The target is a putative bacterial pterin-4-alpha-carbinolamine dehydratase.

Target sequence: MKALSEKQINEKLNEFEGWDYHEGALHTIFEFEDFKEAFSAMTRIAFEAEKMQHHPEWSNVYNSLEIYLSTHDADGVTEKDFELAKIIDDLIG

Starting antibody Fv, numbered sequentially along each chain: VH: EVQLVQSGAEVKKPGSSVKVSCKASGYTHLRYLIHWVRQAPGQGLEWIGEIRDSNGETKYNQKFKDRATLTVDKSTSTAYMELSSLRSEDTAVYYCARQPMTRNNRYFRVWGQGTLVTVSS VL: DIQMTQSPSSVSASVGDRVTITCKASQSIIYYLAWYQQKPGKSPKLLIYKGNILQSGVPSRFSDSGSGTDFTLTISSLQPEDFATYFCQQGYSDIFTFGGGTKVEIK

In silico complex, binder last:
């Protein structure tokens, strides 16, 4: 899997309103209504991440879920990161 | 792709109210904040407030909080901005715009076409 | 509220000129700044967000620099279609504020 260039990343990010390119990764900070909503979203995302064998780096504080997506083997962002970002957007909606 | 379609132009008398609608179409299941921004003729952009479409929670610019009311009808995917006690200086184009429910991307890629509200006696 | 002071208020320039527009925040917004282009009778159009990321379809002659409180939008070689008004917007605080705008006129 080959890392995308910054130009390619920015072009693809135009299809994603809540994500940016930060610290070498696709990045977002979702704000849910409460902890239950945040945790429910994490649970649903975890099942999809395990299914595709591609896992986020993330942290949660109360209603806030910060997510970084990158591909360690490619030392950067790949198509798999965008695939997972789309799945996350569809789940959280 | 997501589009925001606003209601048509309005002509109002001083002291009356106006209610502008903003309907989202082509959208999937993404949660958004809907913002309202106005622009008087020849002037800059002025933020009125925001509403969370999922639960109706609002924040207002202090200047407008006593006259503006933001609401949302989830069944029709339509947001509303009502402005009361209209004055001639409220003559402006009123825009809705949307923001994803994120703290790191607070910008407006999607805007409504604008609604001209003219307040004249 | 974070006040956004934009200058100049207007500029007249020729095709091919380099145009710079500045935006100053009353307190640090780190890099949470967006730039918009607005043509007469149209809604604002996002050009640059998060201080330097070009929106899709925006020509590379548009660029942004700065961080903290001082930001600059540059049009490296002005084209006839760049006749418009430009606004900055801070996305750092809960209260959204815009710069006063810069009207760019083509001679």
């Amino acid at each position: 899997m080959k890392a995308l260039s910054e130009k390619q990343i920015n072009e693809k990010l135009n299809e994603f309103e809540g994500w940016d390119y930060h610290e070498g990764a696709l990045h977002t900070i979702f704000e849910f209504e409460d902890f239950k909503e945040a945790f429910s979203a994490m649970t649903r995302i975890a099942f999809e991440a395990e299914k595709m064998q591609h896992h986020p780096e993330w942290s949660n504080v109360y209603n806030s879920l910060e997510i970084y997506l990158s591909t360690h083997d490619a030392d950067g962002v790949t198509e798999k990161d965008f695939e997972l970002a789309k799945i996350i957007d569809d789940l959280i909606g | 792709e997501v589009q925001l379609v606003q209601s048509g132009a309005e002509v109002k008398k001083p002291g009356s109210s106006v209610k502008v609608s903003c309907k989202a179409s082509g959208y999937t299941h993404l949660r958004y904040l809907i913002h309202w921004v106005r622009q008087a003729p020849g002037q800059g952009l002025e933020w009125i407030g925001e509403i969370r479409d999922s639960n109706g929670e609002t924040k207002y610019n202090q200047k407008f909080k006593d006259r503006a009311t933001l609401t949302v009808d989830k069944s029709t995917s339509t947001a509303y901005m009502e402005l009361s006690s209209l004055r001639s200086e409220d003559t402006a184009v009123y825009y809705c715009a949307r923001q994803p429910m994120t703290r790191n991307n607070r910008y407006f890629r999607v805007w409504g076409q604008g609604t001209l509200v003219t307040v004249s006696s | 509220d974070i006040q956004m002071t934009q200058s100049p208020s207007s500029v007249s320039a020729s095709v091919g000129d380099r145009v710079t527009i500045t935006c100053k925040a009353s307190q640090s917004i780190i890099y949470y700044l967006a730039w918009y282009q607005q043509k007469p009778g149209k809604s604002p159009k996002l050009l640059i967000y998060k201080g330097n990321i070009l929106q899709s379809g925006v020509p590379s002659r548009f660029s942004d620099s700065g961080s903290g409180t001082d930001f600059t939008l540059t049009i490296s070689s002005l084209q006839p279609e760049d006749f418009a008004t430009y606004f900055c917007q801070q996305g750092y605080s809960d209260i959204f504020t815009f710069g006063g705008g810069t009207k760019v006129e083509i001679k």

Nothing here was measured: all structures and effects on binding are a model's predictions.

The predicted affinity conferred by the light-chain swap L:K50W trails that of the parent, here the starting design. L:Lys50 lies against the target's Asp20 and forms a salt bridge with it. Tryptophan cannot supply that charge pair, which may explain the loss, but the variant is not modelled reliably enough to assign new contacts.

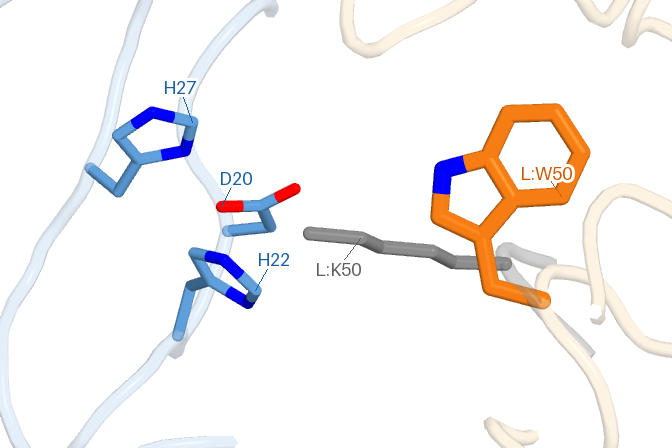
L:K50W beside target Asp20, His22 and His27, with the old side chain in gray, the new one in orange and target residues in blue. Only one of the repeated predictions is pictured each time, with dashes for its possible hydrogen bonds; the text counts only contacts that most of the models share.

Calculations indicate that the heavy-chain swap H:P100K favors complex formation. H:Pro100, in CDR-H3, rests against target Glu17 and Gly18. Lysine keeps the Glu17 contact, hydrogen-bonds to that residue's backbone and reaches target Asp89 to form a salt bridge. A long, positive side chain plausibly suits this acidic patch, at least in this background. The variant becomes the parent.

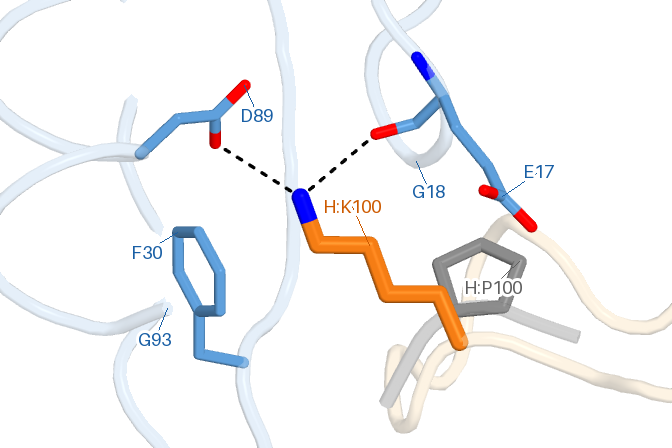
H:P100K with target Glu17, Gly18 and Asp89.

Under H:R103V, the interface is expected to weaken. H:Arg103 pairs its backbone with that of target Ile29, lies along Ile29 and Glu31, and forms a salt bridge with Glu31. Valine's placement is uncertain, but it probably lacks the reach and charge this site favors.

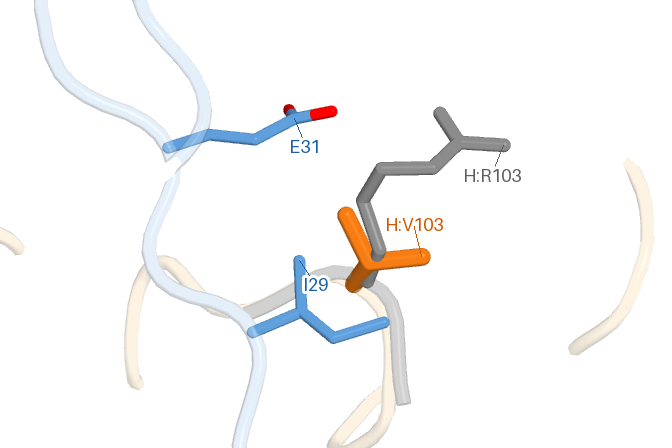
H:R103V with target Ile29 and Glu31.

In terms of predicted binding, H:M101F is neither a gain nor a loss. H:Met101 makes a backbone-to-backbone hydrogen bond with target Glu31, whereas phenylalanine only grazes that residue. Other contacts shift and may compensate: H:Arg31 loses its bonds to target Glu37 and Ile92 but gains one to the Glu31 backbone. The parent keeps methionine.

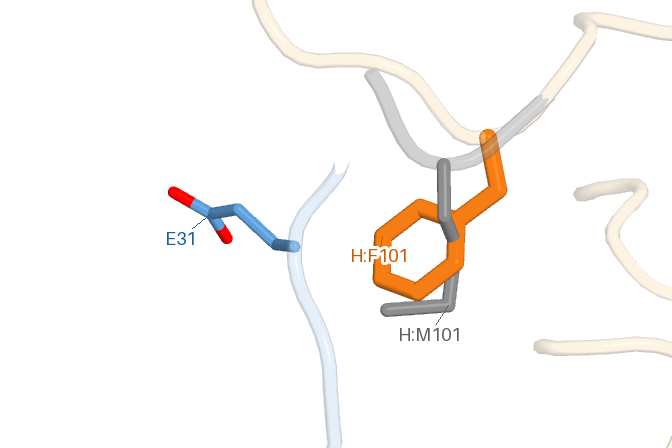
H:M101F with target Glu31.

H:R31S against the parent is a tie in computed binding. H:Arg31, in CDR-H1, touches target Phe32 and Ile92, bonds to the Ile92 backbone and forms a salt bridge with Glu37. Serine replaces all this with a hydrogen bond to the backbone of target Gly93, suggesting that the arginine's contacts add little net benefit. The swap is not kept.

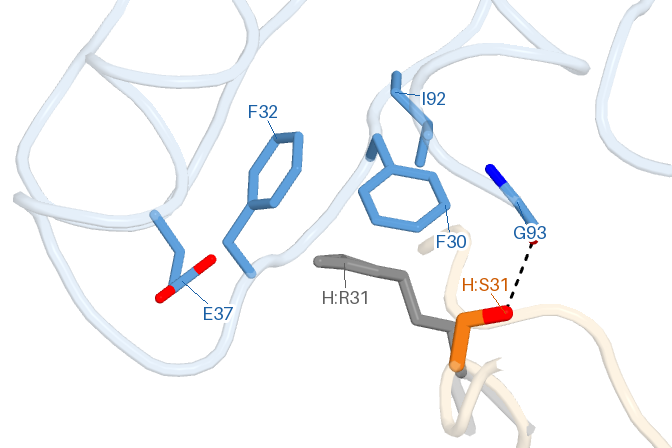
H:R31S with target Phe32, Glu37, Ile92 and Gly93.

The modelled affinity conferred by H:L33Y exceeds that of the parent. H:Leu33, also in CDR-H1, makes no lasting contact with the target, whereas tyrosine hydrogen-bonds to target Glu31. Its ring probably holds the hydroxyl far enough out to meet the carboxylate. The new parent carries H:L33Y/P100K.

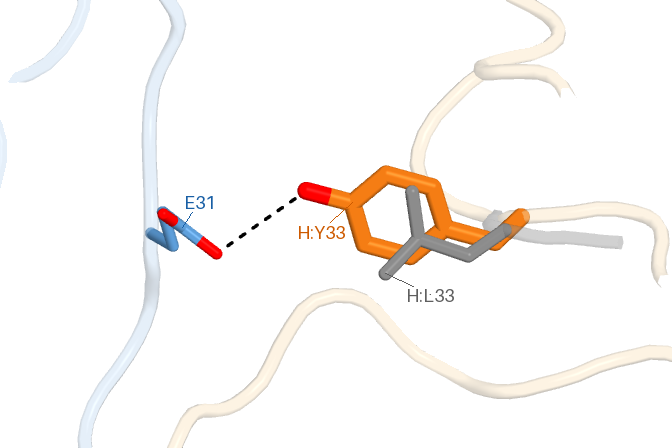
H:L33Y with target Glu31.

Calculations indicate that the reversion H:K100P is roughly neutral toward complex formation. Proline gives up the salt bridge to target Asp89 and settles back against Glu17 and Gly18. However, H:Arg31 now pairs with Asp89, and H:Tyr32 bonds to Glu17. These replacements may explain why lysine's earlier advantage fades in a parent carrying H:Tyr33. H:Lys100 is nonetheless retained.

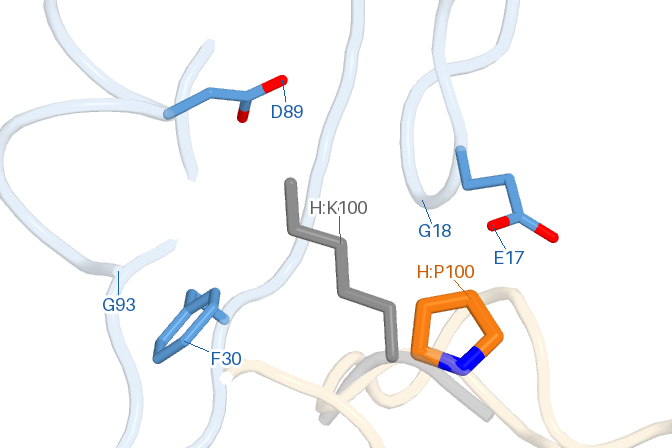
H:K100P with target Glu17, Gly18 and Asp89.

Under L:I30D, the interface is predicted to become neither stronger nor weaker. Neither side chain at this CDR-L1 position engages the target steadily, so the added charge is probably too distant to matter. The parent is unchanged.

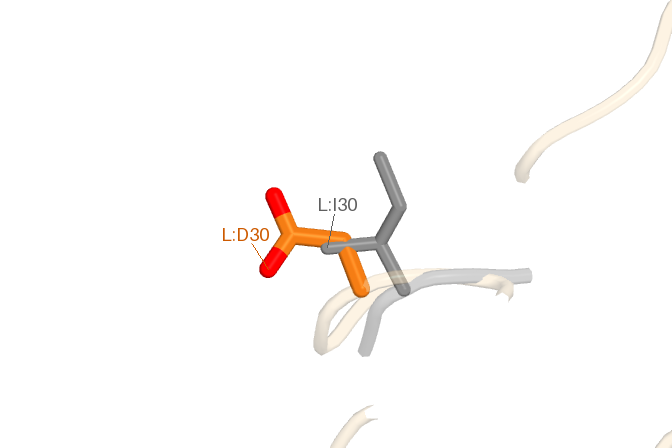
L:I30D, with no target residue near enough to be drawn.

For computed binding, H:T102I is a step backward. H:Thr102 fits against target Gly18, Ile29 and Phe30, while isoleucine keeps only Gly18 and Phe30. Gains elsewhere, including a salt bridge from H:Arg52 to target Glu31, do not rescue the variant. The site may prefer threonine's smaller size or its polarity.

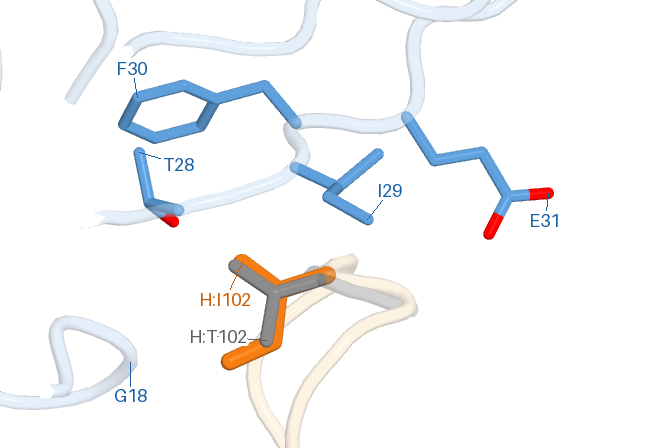
H:T102I with target Gly18, Ile29 and Phe30.

Between H:Y33H and the parent, the predicted binding advantage goes to the parent by a wide margin. Histidine loses the hydrogen bond to target Glu31 and finds no stable substitute, and H:Tyr107 loses its bond to the backbone of target Gly18. Taken with the leucine result, this suggests that the position needs tyrosine's reach and hydroxyl, and that a shorter polar ring is not enough.

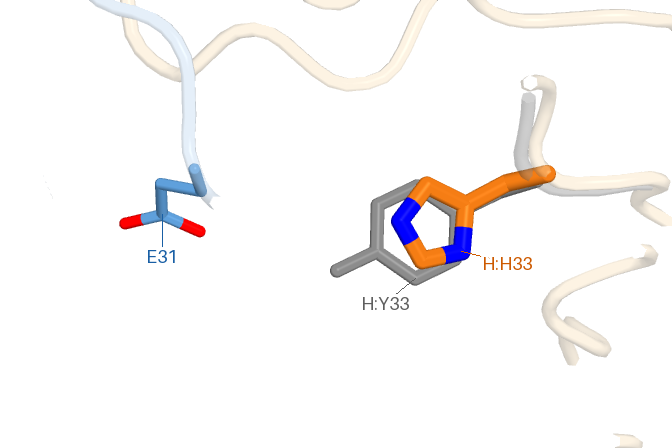
H:Y33H with target Glu31.

The expected affinity with H:N104G falls far behind that of the parent. H:Asn104 nestles against target His27, Thr28 and Ile29, and hydrogen-bonds to Asp20 and the Ile29 backbone. Glycine maintains none of these contacts, and neighboring H:Asn105 loses its bond to the backbone of target Gly18. The asparagine side chain appears to anchor this stretch of CDR-H3.

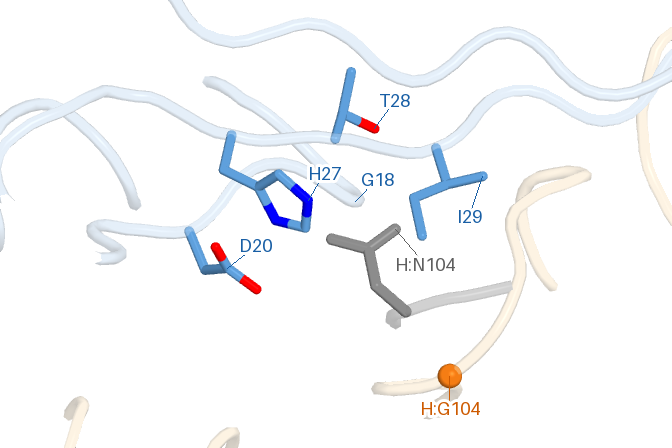
H:N104G with target Asp20, His27, Thr28 and Ile29.

Calculations indicate that H:N104D strongly disfavors complex formation. Aspartate is nearly the same shape as asparagine, yet it holds no steady contact with the target, and both H:Asn105 and H:Tyr107 lose their bonds to target Gly18. The likely cause is that a hydrogen-bond donor gives way to a negative charge facing target Asp20.

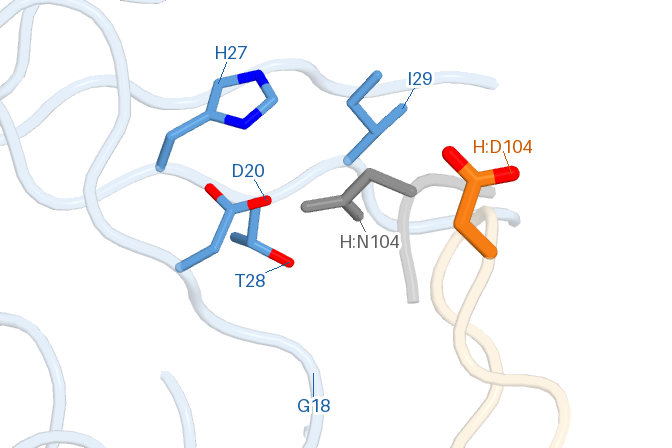
H:N104D with target Gly18, Asp20 and Ile29.

Under H:R103Y, the modelled interface becomes much weaker. In this parent, H:Arg103 retains its backbone pairing with target Ile29, lies along Ile29 and Glu31, and hydrogen-bonds to Asn63. The tyrosine variant yields no dependable structure. Since valine also loses ground, the site seems to favor a long, flexible, positive side chain over either a small or a bulky neutral one.

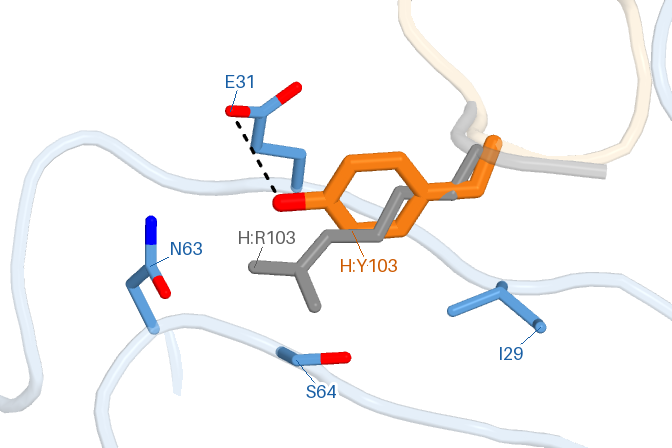
H:R103Y with target Ile29, Glu31 and Asn63.

In terms of predicted binding, H:N104Y is a large step backward. The swap removes the amide that bonds to target Asp20 and Ile29, and the tyrosine cannot be placed with confidence. Together with glycine and aspartate, it points to a need for both asparagine's compact size and its neutral amide.

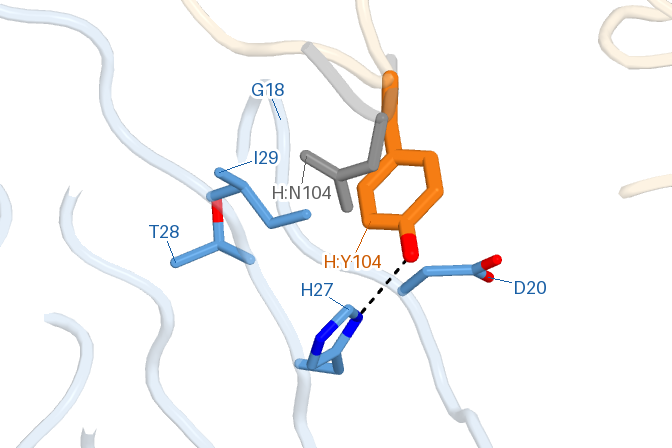
H:N104Y with target Asp20, His27, Thr28 and Ile29.

Between H:N55D and the parent, the computed binding advantage goes to the variant. H:Asn55, in CDR-H2, leans on target Glu33, whereas aspartate hardly meets it and H:Arg31 gains a salt bridge to it. The new negative charge may steer Glu33 toward the arginine, although the aspartate's own contacts do not explain the gain. The swap is carried forward.

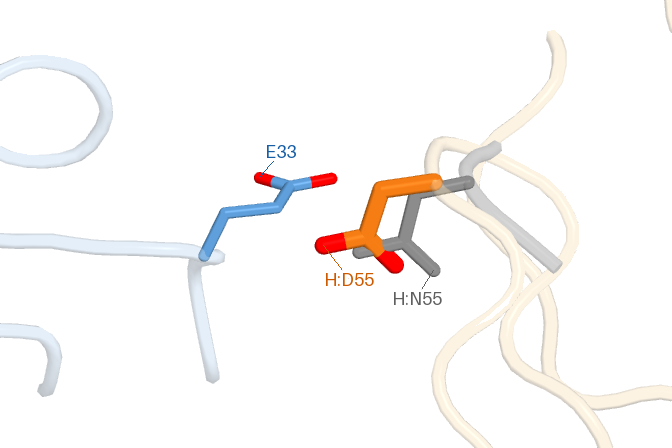
H:N55D with target Glu33.

The predicted affinity conferred by H:Q99R about equals that of the parent. H:Gln99 only skims target Glu17, and arginine likewise skims Glu17 and Glu31 without forming a salt bridge. Nearby, H:Lys100 and H:Asn105 gain hydrogen bonds to Glu17, while the loop loses contacts with target Gly18, His27 and Asn63. These shifts may cancel, and the swap is not kept.

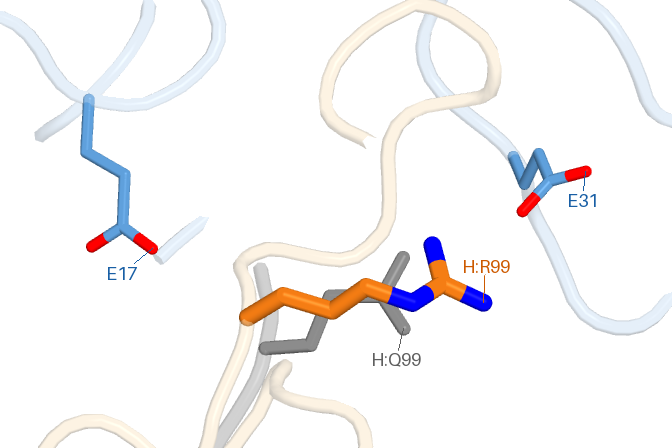
H:Q99R with target Glu17 and Glu31.

The best design overall carries H:L33Y/N55D/P100K. Its interface is modelled with confidence, and it is predicted to bind far better than the starting design.

Final sequences: VH: EVQLVQSGAEVKKPGSSVKVSCKASGYTHLRYYIHWVRQAPGQGLEWIGEIRDSDGETKYNQKFKDRATLTVDKSTSTAYMELSSLRSEDTAVYYCARQKMTRNNRYFRVWGQGTLVTVSS VL: DIQMTQSPSSVSASVGDRVTITCKASQSIIYYLAWYQQKPGKSPKLLIYKGNILQSGVPSRFSDSGSGTDFTLTISSLQPEDFATYFCQQGYSDIFTFGGGTKVEIK

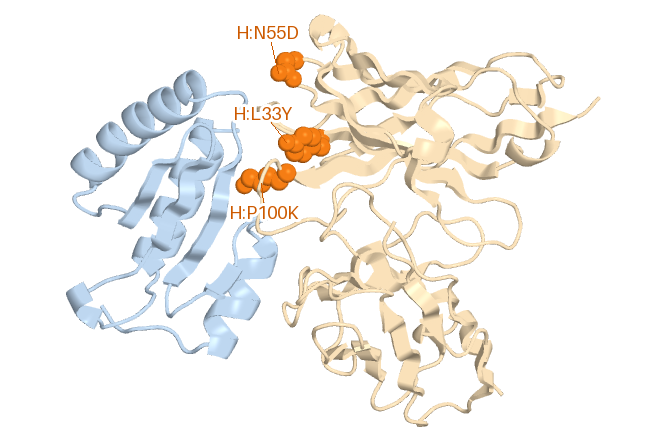
The whole final complex, with the target in pale blue, the binder in pale orange and the side chains changed by H:L33Y/N55D/P100K as orange spheres.

The predictions favor a binder that pairs its CDR-H3 backbone with the target strand at Ile29 and Glu31 and meets the surrounding acidic residues with well-placed hydrogen-bond donors and positive charges. The interface depends most on the compact amide of H:Asn104 at target Asp20 and Ile29, the long cationic side chain of H:Arg103 along the strand, and the hydroxyl of H:Tyr33 at target Glu31. The small, polar H:Thr102, the positive L:Lys50 facing target Asp20, and the acidic H:Asp55 are also preferred, the last probably acting indirectly. Lysine at H:100 helps in one background but ties with proline in another, and H:31, H:99, H:101 and L:30 tolerate the swaps tried without benefiting from them.

The predictions argue against removing, enlarging or acidifying the side chain of H:Asn104, shortening H:Tyr33, or making H:Thr102 bulkier and more hydrophobic. They also disfavor trading the charge of H:Arg103 or L:Lys50 for a hydrophobic or aromatic group.